Fitting a nanobody to a HEPN domain

A surface that mixes oily and charged groups sets a binder two tasks: covering hydrocarbon closely enough to exclude water, and leaving polar groups either solvated or paired. The site here, on a HEPN domain-containing protein from Cytophagales, posed that problem with aliphatic and aromatic side chains lying among arginines and lysines, on helices and an adjoining loop.

The target sequence: MKPISELVWNRAVETLDDATANLQDERYLVAVNRSYYAVFYALTVLLYEKEHLNTKSHSGAHAKFRELYIKTGEFQKKASTWLDKVWELRQAGDYDFDEHITGEEAEQAVESARLFIKATANYFEK

The starting binder, a 117-residue nanobody: QVQLQESGGGLVQAGGSLRLSCKASGITVSRALMTWYRQAPGKERELVALILPDGVPLTVDSVKGRFTISRDNVQNTVYLEMNNLKPEDTAVYYCNAIDIGLSLEYWGQGTQVTVSS

In silico complex, binder last:
Amino acid sequence: MKPISELVWNRAVETLDDATANLQDERYLVAVNRSYYAVFYALTVLLYEKEHLNTKSHSGAHAKFRELYIKTGEFQKKASTWLDKVWELRQAGDYDFDEHITGEEAEQAVESARLFIKATANYFEK
Amino acid sequence: QVQLQESGGGLVQAGGSLRLSCKASGITVSRALMTWYRQAPGKERELVALILPDGVPLTVDSVKGRFTISRDNVQNTVYLEMNNLKPEDTAVYYCNAIDIGLSLEYWGQGTQVTVSS
């Protein structure tokens, strides 16, 4: 793993721990926010390790992840579902000041982030 | 279109200080992975420091305690404060941004830092 990837990976793991702690404290919006960043950092590592971020392409990160890791069989298709859930809940929490994140939604975000981080850790044999 | 413009490089004596700036347009620095790299003559480009979207700074061991990365979200600018400069810090310094939402990586043109003994 490249030096920058190691640094970002360590932050992904720590950020997931933060998400879990905030869920336990019933700080649901924060838990969703931390889940998003944990997945964001893990996804950054995955895309950077295959050197497909240095393009002029406007393809989304999810499409690139499916192309490079799902279609190749390196990740199971359900990993896209975990990404989609975290992104969906982050949008609901960040862009509407009247939006309330339920405890169940926060639990789903944290669990999806945990599963994605676990799959990524297994991919890198960590 | 995304542009990263570095500034603040120059010639400085050993022990001196410089502050590099990376002004971004077309990308929001608080939503990207912002990184400083450097490349000395005849060497590969190497990581120096990065700042995560949530504001957490990370610095490589070789410059830890001497260099500090920071960010101004209002000015959409990332900084590298460089203190106690050494001749070994002589390099072209590059700003880098990774936009995960677009799967795109951007590079600035670089700014020269020269540290004389």
């Amino acid at each position: 793993m490249k030096p920058i990837s190691e640094l970002v990976w360590n932050r992904a793991v720590e950020t997931l721990d933060d998400a879990t702690a905030n869920l336990q404290d019933e700080r649901y919006l924060v838990a969703v926010n931390r889940s998003y960043y944990a997945v964001f950092y893990a996804l950054t590592v995955l895309l950077y390790e295959k050197e497909h971020l240095n393009t002029k392409s406007h393809s989304g990160a999810h499409a690139k992840f499916r192309e490079l890791y799902i279609k190749t069989g390196e990740f199971q298709k359900k990993a896209s579902t975990w990404l989609d859930k975290v992104w969906e809940l982050r949008q609901a929490g960040d862009y509407d000041f009247d939006e309330h994140i339920t405890g169940e939604e926060a639990e789903q975000a944290v669990e999806s982030a945990r599963l994605f981080i676990k799959a990524t850790a297994n991919y890198f044999e960590k | 279109q995304v542009q990263l413009q570095e500034s603040g490089g120059g010639l400085v004596q050993a022990g001196g200080s410089l502050r590099l700036s990376c002004k971004a347009s077309g990308i929001t620095v608080s939503r990207a992975l912002m990184t400083w790299y450097r490349q000395a003559p005849g060497k590969e480009r190497e990581l120096v420091a990065l700042i995560l979207p949530d504001g957490v700074p990370l610095t490589v061991d070789s410059v830890k305690g001497r260099f500090t990365i920071s960010r101004d979200n209002v000015q959409n600018t990332v900084y590298l404060e460089m203190n106690n400069l050494k001749p070994e810090d002589t390099a072209v310094y590059y700003c880098n941004a990774i936009d995960i939402g677009l799967s795109l990586e951007y590079w600035g043109q670089g700014t020269q830092v020269t540290v004389s003994s």

All structures and outcomes were computed rather than measured, so every effect on binding is a prediction. Residues are numbered sequentially along each chain, without an antibody numbering scheme.

In the starting model, the nanobody's framework and second binding loop, CDR2, covered the target's Ile4 and Leu7, and CDR2 also reached Arg11, Arg34 and Tyr41. The third loop, CDR3, lay across the target's Phe40 and Thr44 and the stretch from Leu53 to Lys64. Each mutant was made from, and compared with, the best design so far, called the current lead.

The first mutant carried tyrosine in place of Asp54 in CDR2, and was predicted to be a far worse binder than the starting design. The aspartate had formed a salt bridge with the target's Arg34 and a hydrogen bond to its Tyr41. The mutant could not be placed reliably, but a bulky, neutral ring was probably a poor substitute for a carboxylate facing arginine.

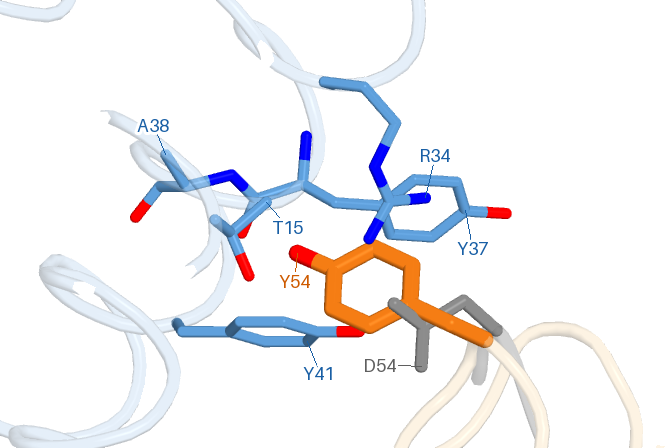
Tyrosine (orange) in place of Asp54 (gray), laid onto the earlier pose, with target residues including Arg34 and Tyr41 in blue. The close-ups each come from a single predicted structure, whose polar contacts are dashed; a bond that most other predictions lack is treated as absent in the text.

Modeled next were methionine in place of Leu52 and serine in place of Asp54, which together appeared to impair binding severely. Leu52 had rested against the target's Arg11 and Tyr41. No dependable pose emerged. Serine is small and polar but cannot form a salt bridge, so lost charge was again a plausible cause, although the methionine may have contributed.

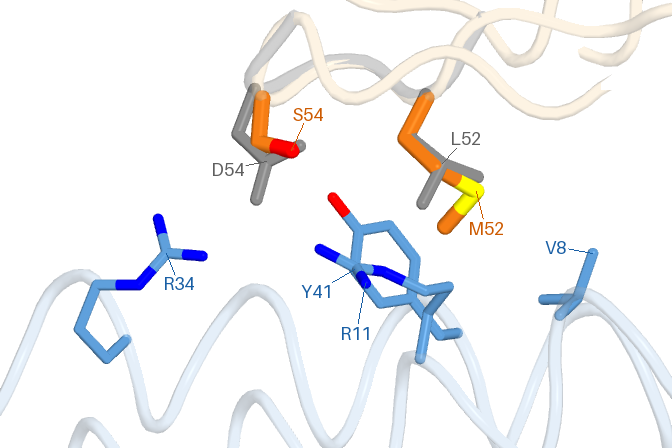
Methionine at 52 and serine at 54, laid onto the earlier pose near the target's Arg11, Arg34 and Tyr41.

With tryptophan in place of Ser103 in CDR3, the predicted interaction stayed about as strong, and the mutation was not kept. Serine had touched the target's Lys64. Tryptophan reached a largely hydrophobic group including Tyr36, Phe40, Leu43 and Trp87, with a hydrogen bond to Tyr36 and a backbone bond to Ala61. However, the binder shifted, losing the hydrogen bond from its Asp54 to Tyr41 and bringing its Arg31 and Glu44 near the target's like-charged Arg90 and Glu51. Those costs may have canceled the extra burial.

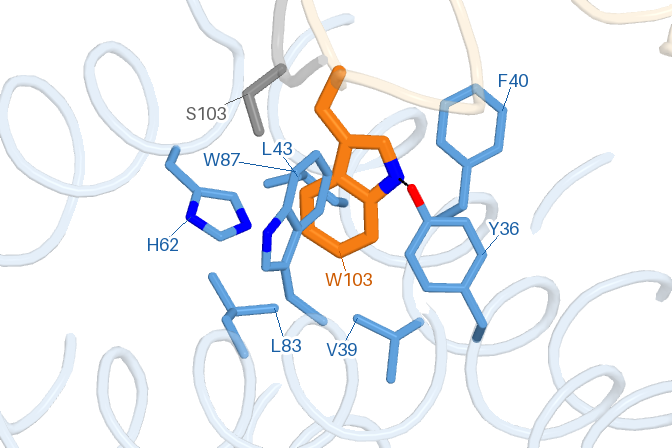
Tryptophan in place of Ser103 among the target's Tyr36, Phe40, Leu43 and Trp87, with the old binder laid onto the new pose.

Valine in place of both Ile100 and Ser103 was predicted to weaken binding. These CDR3 residues had met the target at Phe40 and Thr44, and at Lys64, respectively. Without a trustworthy pose for the mutant, the contacts could not explain the decline or assign it to either valine.

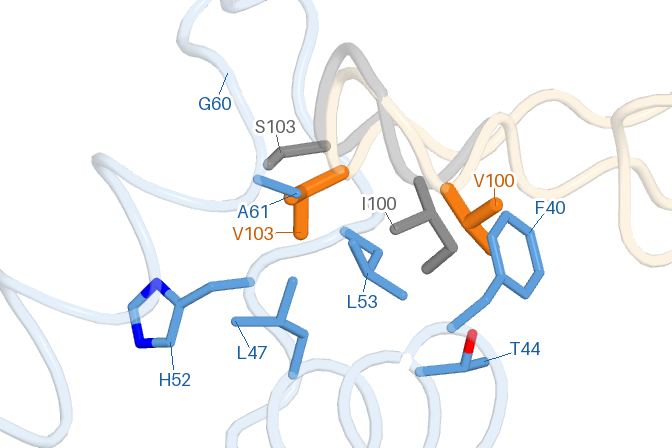
Valines at 100 and 103, laid onto the earlier pose beside the target's Phe40, Thr44, Leu53 and Ala61.

The mutant with tyrosine in place of Val56 and valine in place of Ser103 was computed to be a better binder, and became the current lead. In CDR2, Tyr56 kept the contact with the target's Arg11. Val103 retained the target's Lys64, added Leu53, Gly60 and Ala61, and made a backbone hydrogen bond with Asn54. A broader face against arginine, fuller packing against the loop, or both may have outweighed the binder's Thr35 and Leu50 losing touch with Ile4.

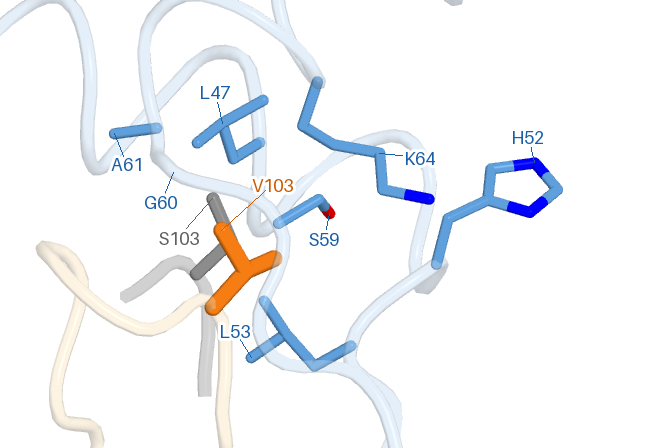
Valine in place of Ser103, with the target's Leu53, Gly60, Ala61 and Lys64.

Valine in place of Asp54, modeled with histidine in place of Tyr106, appeared to impair binding greatly. Asp54 had engaged the target's Arg34, Tyr37 and Tyr41, while Tyr106 in CDR3 had leaned on Thr55. The new arrangement was uncertain. Removing the carboxylate was a likely cause, though its effect could not be separated from the histidine's.

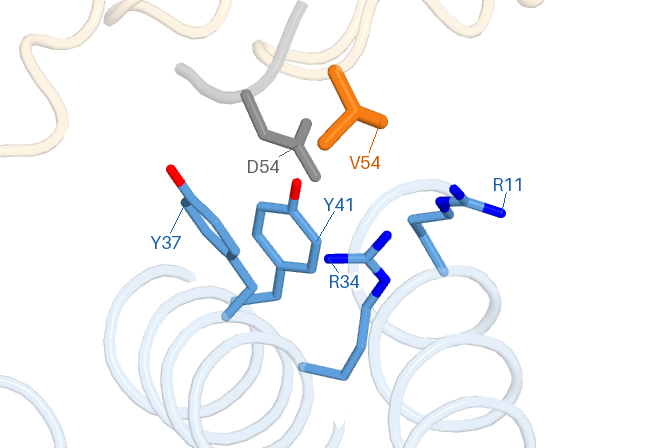
Valine in place of Asp54, with the target's Arg34, Tyr37 and Tyr41.

With leucine in place of Gly101, the predicted interaction was strengthened, and this mutant took over as the current lead. Glycine had only grazed the target from Ser59 to Ala61. Leucine reached Phe40 and Trp87 and made a backbone hydrogen bond with Ala61, while the binder's Leu50 regained Ile4. The added side chain probably helped by covering aromatic surface that glycine could not reach.

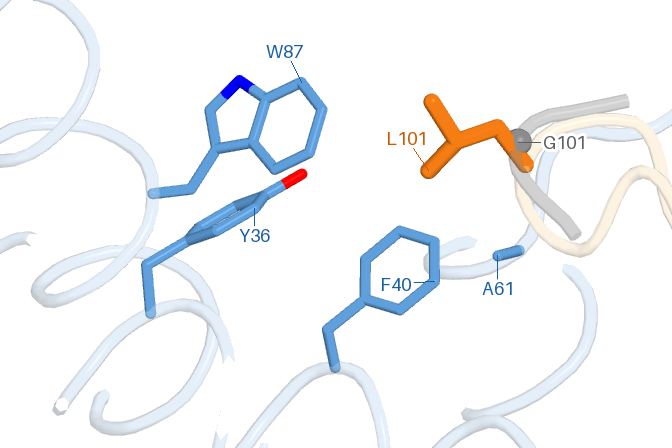
Leucine in place of Gly101, with the target's Tyr36, Phe40, Ala61 and Trp87.

Tyrosine in place of Ile100 and asparagine in place of Leu104 were predicted to weaken binding sharply. Ile100 had fitted against the target's Phe40, Thr44 and Leu47, whereas tyrosine merely brushed Phe40. Asparagine only skimmed the loop where leucine had pressed on Thr55 and Ser57. The binder's Leu102 picked up Phe40 and Thr44, but its Leu101 lost both aromatic partners, suggesting that the pair disturbed the fit of CDR3.

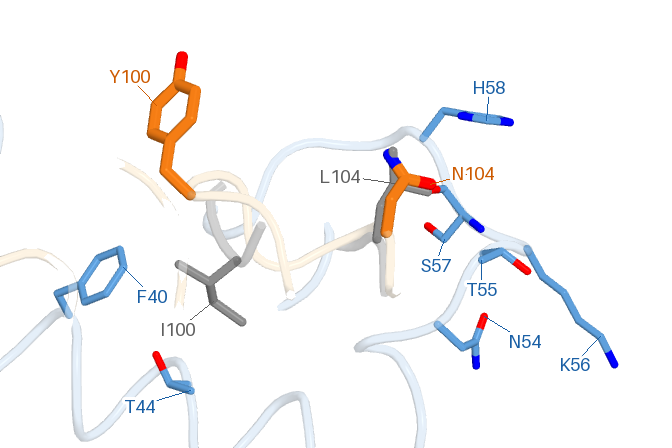
Tyrosine at 100 and asparagine at 104, with the target's Phe40, Thr44, Thr55 and Ser57.

A mutant with valine in place of Ile100 and alanine in place of Leu102 was a better predicted binder than the current lead, and both mutations were carried forward. Valine still met the target's Phe40 and Thr44, and alanine, like the leucine before it, scarcely reached Ser57 and Ser59. The binder's Val103 lost its backbone bond to Asn54. These contacts did not explain the gain. Val100 had also appeared in an earlier, weaker mutant, so its value may depend on its neighbors.

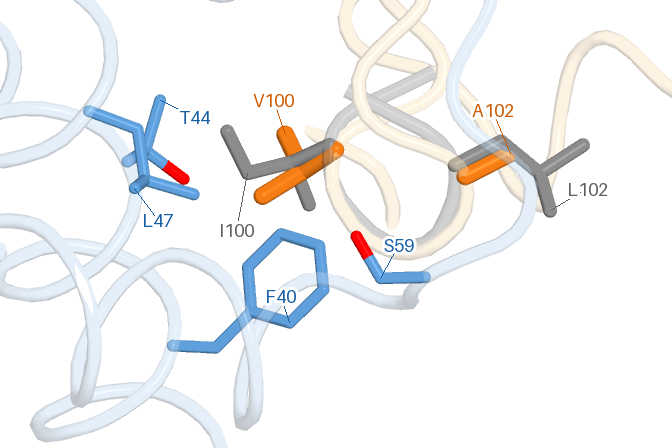
Valine at 100 and alanine at 102, with the target's Phe40, Thr44, Leu47 and Ser59.

Back in CDR2, tyrosine in place of Leu50 and alanine in place of Leu52 appeared to enhance binding in the model, giving a new current lead. Leu50 had touched only the target's Ile4, while tyrosine spanned Ile4, Leu7 and Val8 along one helix face. Alanine kept Tyr41 but gave up Arg11. The binder's Leu33 and Leu47 also gained contacts with Ile4 and Leu7, respectively. The smaller residue at 52 may have made room for the ring at 50.

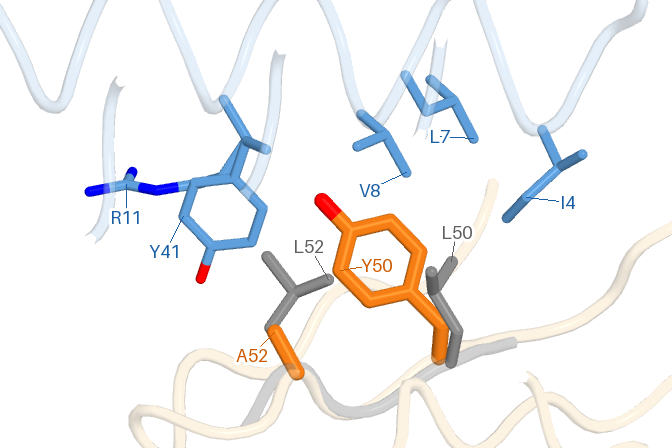
Tyrosine at 50 and alanine at 52, with the target's Ile4, Leu7, Val8, Arg11 and Tyr41.

With methionine in place of Tyr50, the computed interaction was greatly weakened. Methionine held on to the target's Ile4 and Val8 but missed Leu7, and the binder's Val100 lost a contact it had in the current lead with the target's Leu47. This single mutation suggested that hydrophobicity alone was insufficient here, and that a broad, rigid ring covered the helix better than a flexible chain.

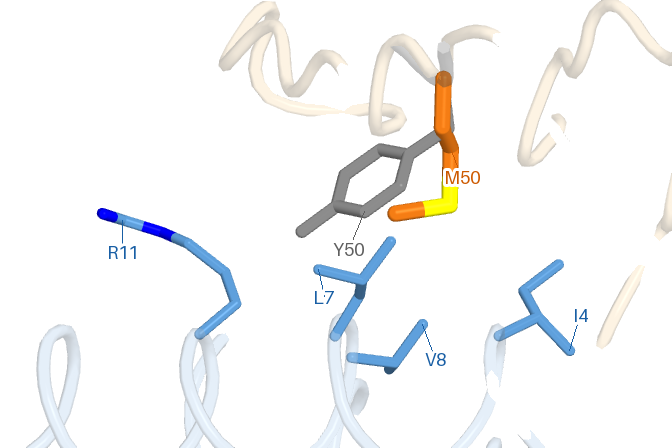
Methionine in place of Tyr50, with the target's Ile4, Leu7, Val8 and Arg11.

Isoleucine in place of Asp54 and asparagine in place of Leu104 were predicted to weaken binding by a wide margin. Isoleucine lay against the target's Arg34 and Tyr37, and its backbone bonded to Tyr41, but the salt bridge was gone. Asparagine kept the target's Lys56 and added hydrogen bonds to the backbone of Thr55 and Lys56, while the binder's Tyr56 lost Arg11. New hydrogen bonds must repay the cost of shedding water, and these apparently could not offset the losses.

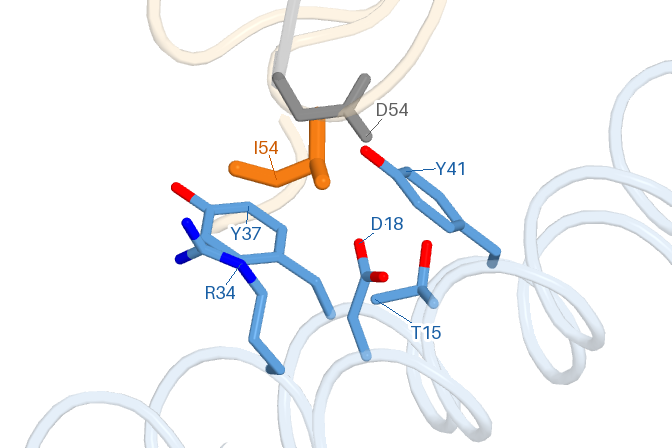
Isoleucine in place of Asp54 near the target's Arg34, Tyr37 and Tyr41, with the old binder laid onto the new pose.

Leucine in place of Tyr50 and valine in place of Tyr56, both starting residues, gave a far worse predicted binder than the current lead. Valine still touched the target's Arg11, but leucine kept only Ile4, leaving Leu7 and Val8. Other losses included a backbone bond from the binder's Glu105 to the target's Leu53. The result fitted a preference for a ring at 50, without isolating the role of position 56.

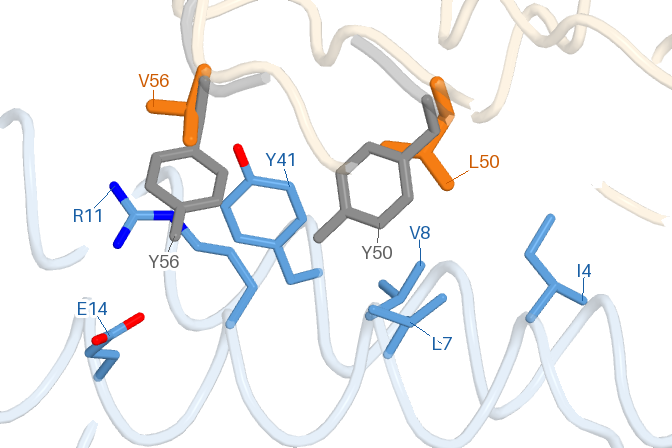
Leucine at 50 and valine at 56, with the target's Ile4, Leu7, Val8 and Arg11.

Phenylalanine in place of Tyr56, modeled with tryptophan in place of Leu104, appeared to impair binding. Phenylalanine stayed against the target's Arg11. Tryptophan kept Lys56, added Asn54 and Thr55, and made a backbone bond with Leu53, while the binder's Val100 lost the target's Leu47. The contacts gave no clear cause, though the missing hydroxyl or the extra bulk could have mattered.

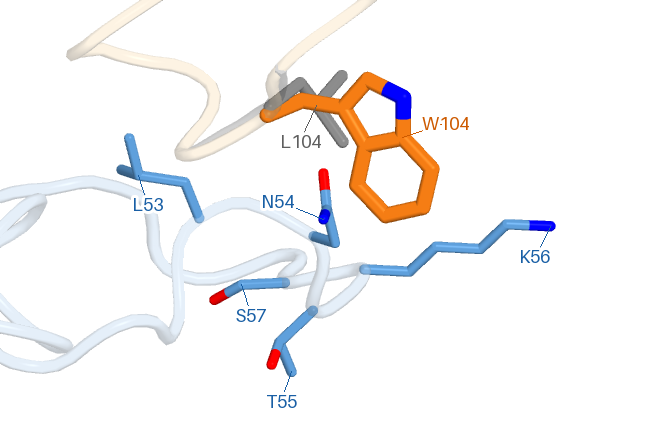
Tryptophan in place of Leu104, with the target's loop from Leu53 to Ser57.

With threonine in place of Asp54 and isoleucine in place of Leu104, the predicted interaction was much weaker. No reliable pose showed what became of the former contacts with the target's Arg34, Tyr37, Tyr41 and Lys56. Threonine lacks aspartate's charge, a likely liability, although isoleucine may have shared the blame.

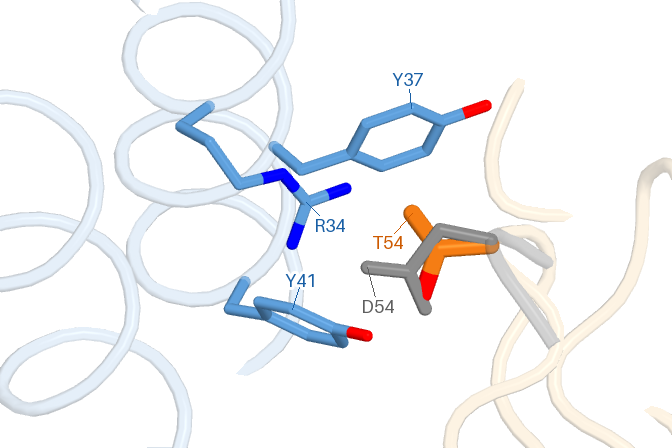
Threonine in place of Asp54, laid onto the earlier pose beside the target's Arg34, Tyr37 and Tyr41.

The best design overall carried Tyr50, Ala52, Tyr56, Val100, Leu101, Ala102 and Val103. It was predicted to bind far better than the starting nanobody, with a confidently modeled interface.

Its sequence: QVQLQESGGGLVQAGGSLRLSCKASGITVSRALMTWYRQAPGKERELVAYIAPDGYPLTVDSVKGRFTISRDNVQNTVYLEMNNLKPEDTAVYYCNAIDVLAVLEYWGQGTQVTVSS

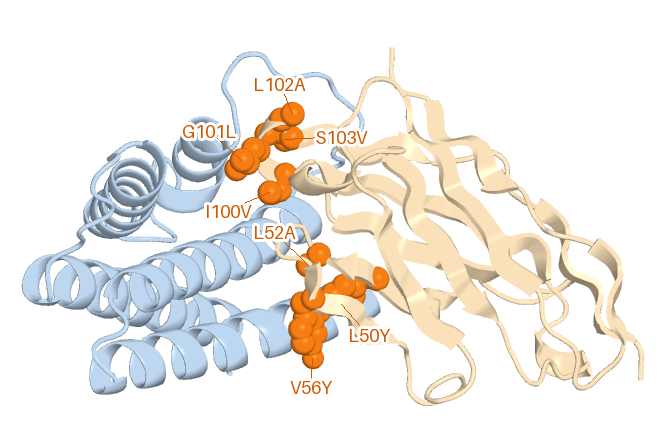
The final complex, with the target pale blue, the binder pale orange and side chains that differ from the start as orange spheres.

The predictions favored a mostly hydrophobic interface with a charged anchor, the binder's Asp54, facing the target's Arg34 and Tyr41. Every mutant that replaced it fared far worse, although only tyrosine was tested alone. Nearby, they favored an aromatic ring at binder position 50 across the target's Ile4, Leu7 and Val8. A small residue at 52 and tyrosine at 56, against the target's Arg11, had support only from combined mutations.

In CDR3, the models favored aliphatic side chains of modest size: leucine at 101 against the target's Phe40 and Trp87 and, less certainly, valine at 100 on Phe40 and Thr44, valine at 103 between Leu53 and Lys64, and the original leucine at 104 beside Lys56. They argued against neutralizing position 54, giving up the ring at 50, or assuming that a bulkier residue would help simply because it touched more of the target.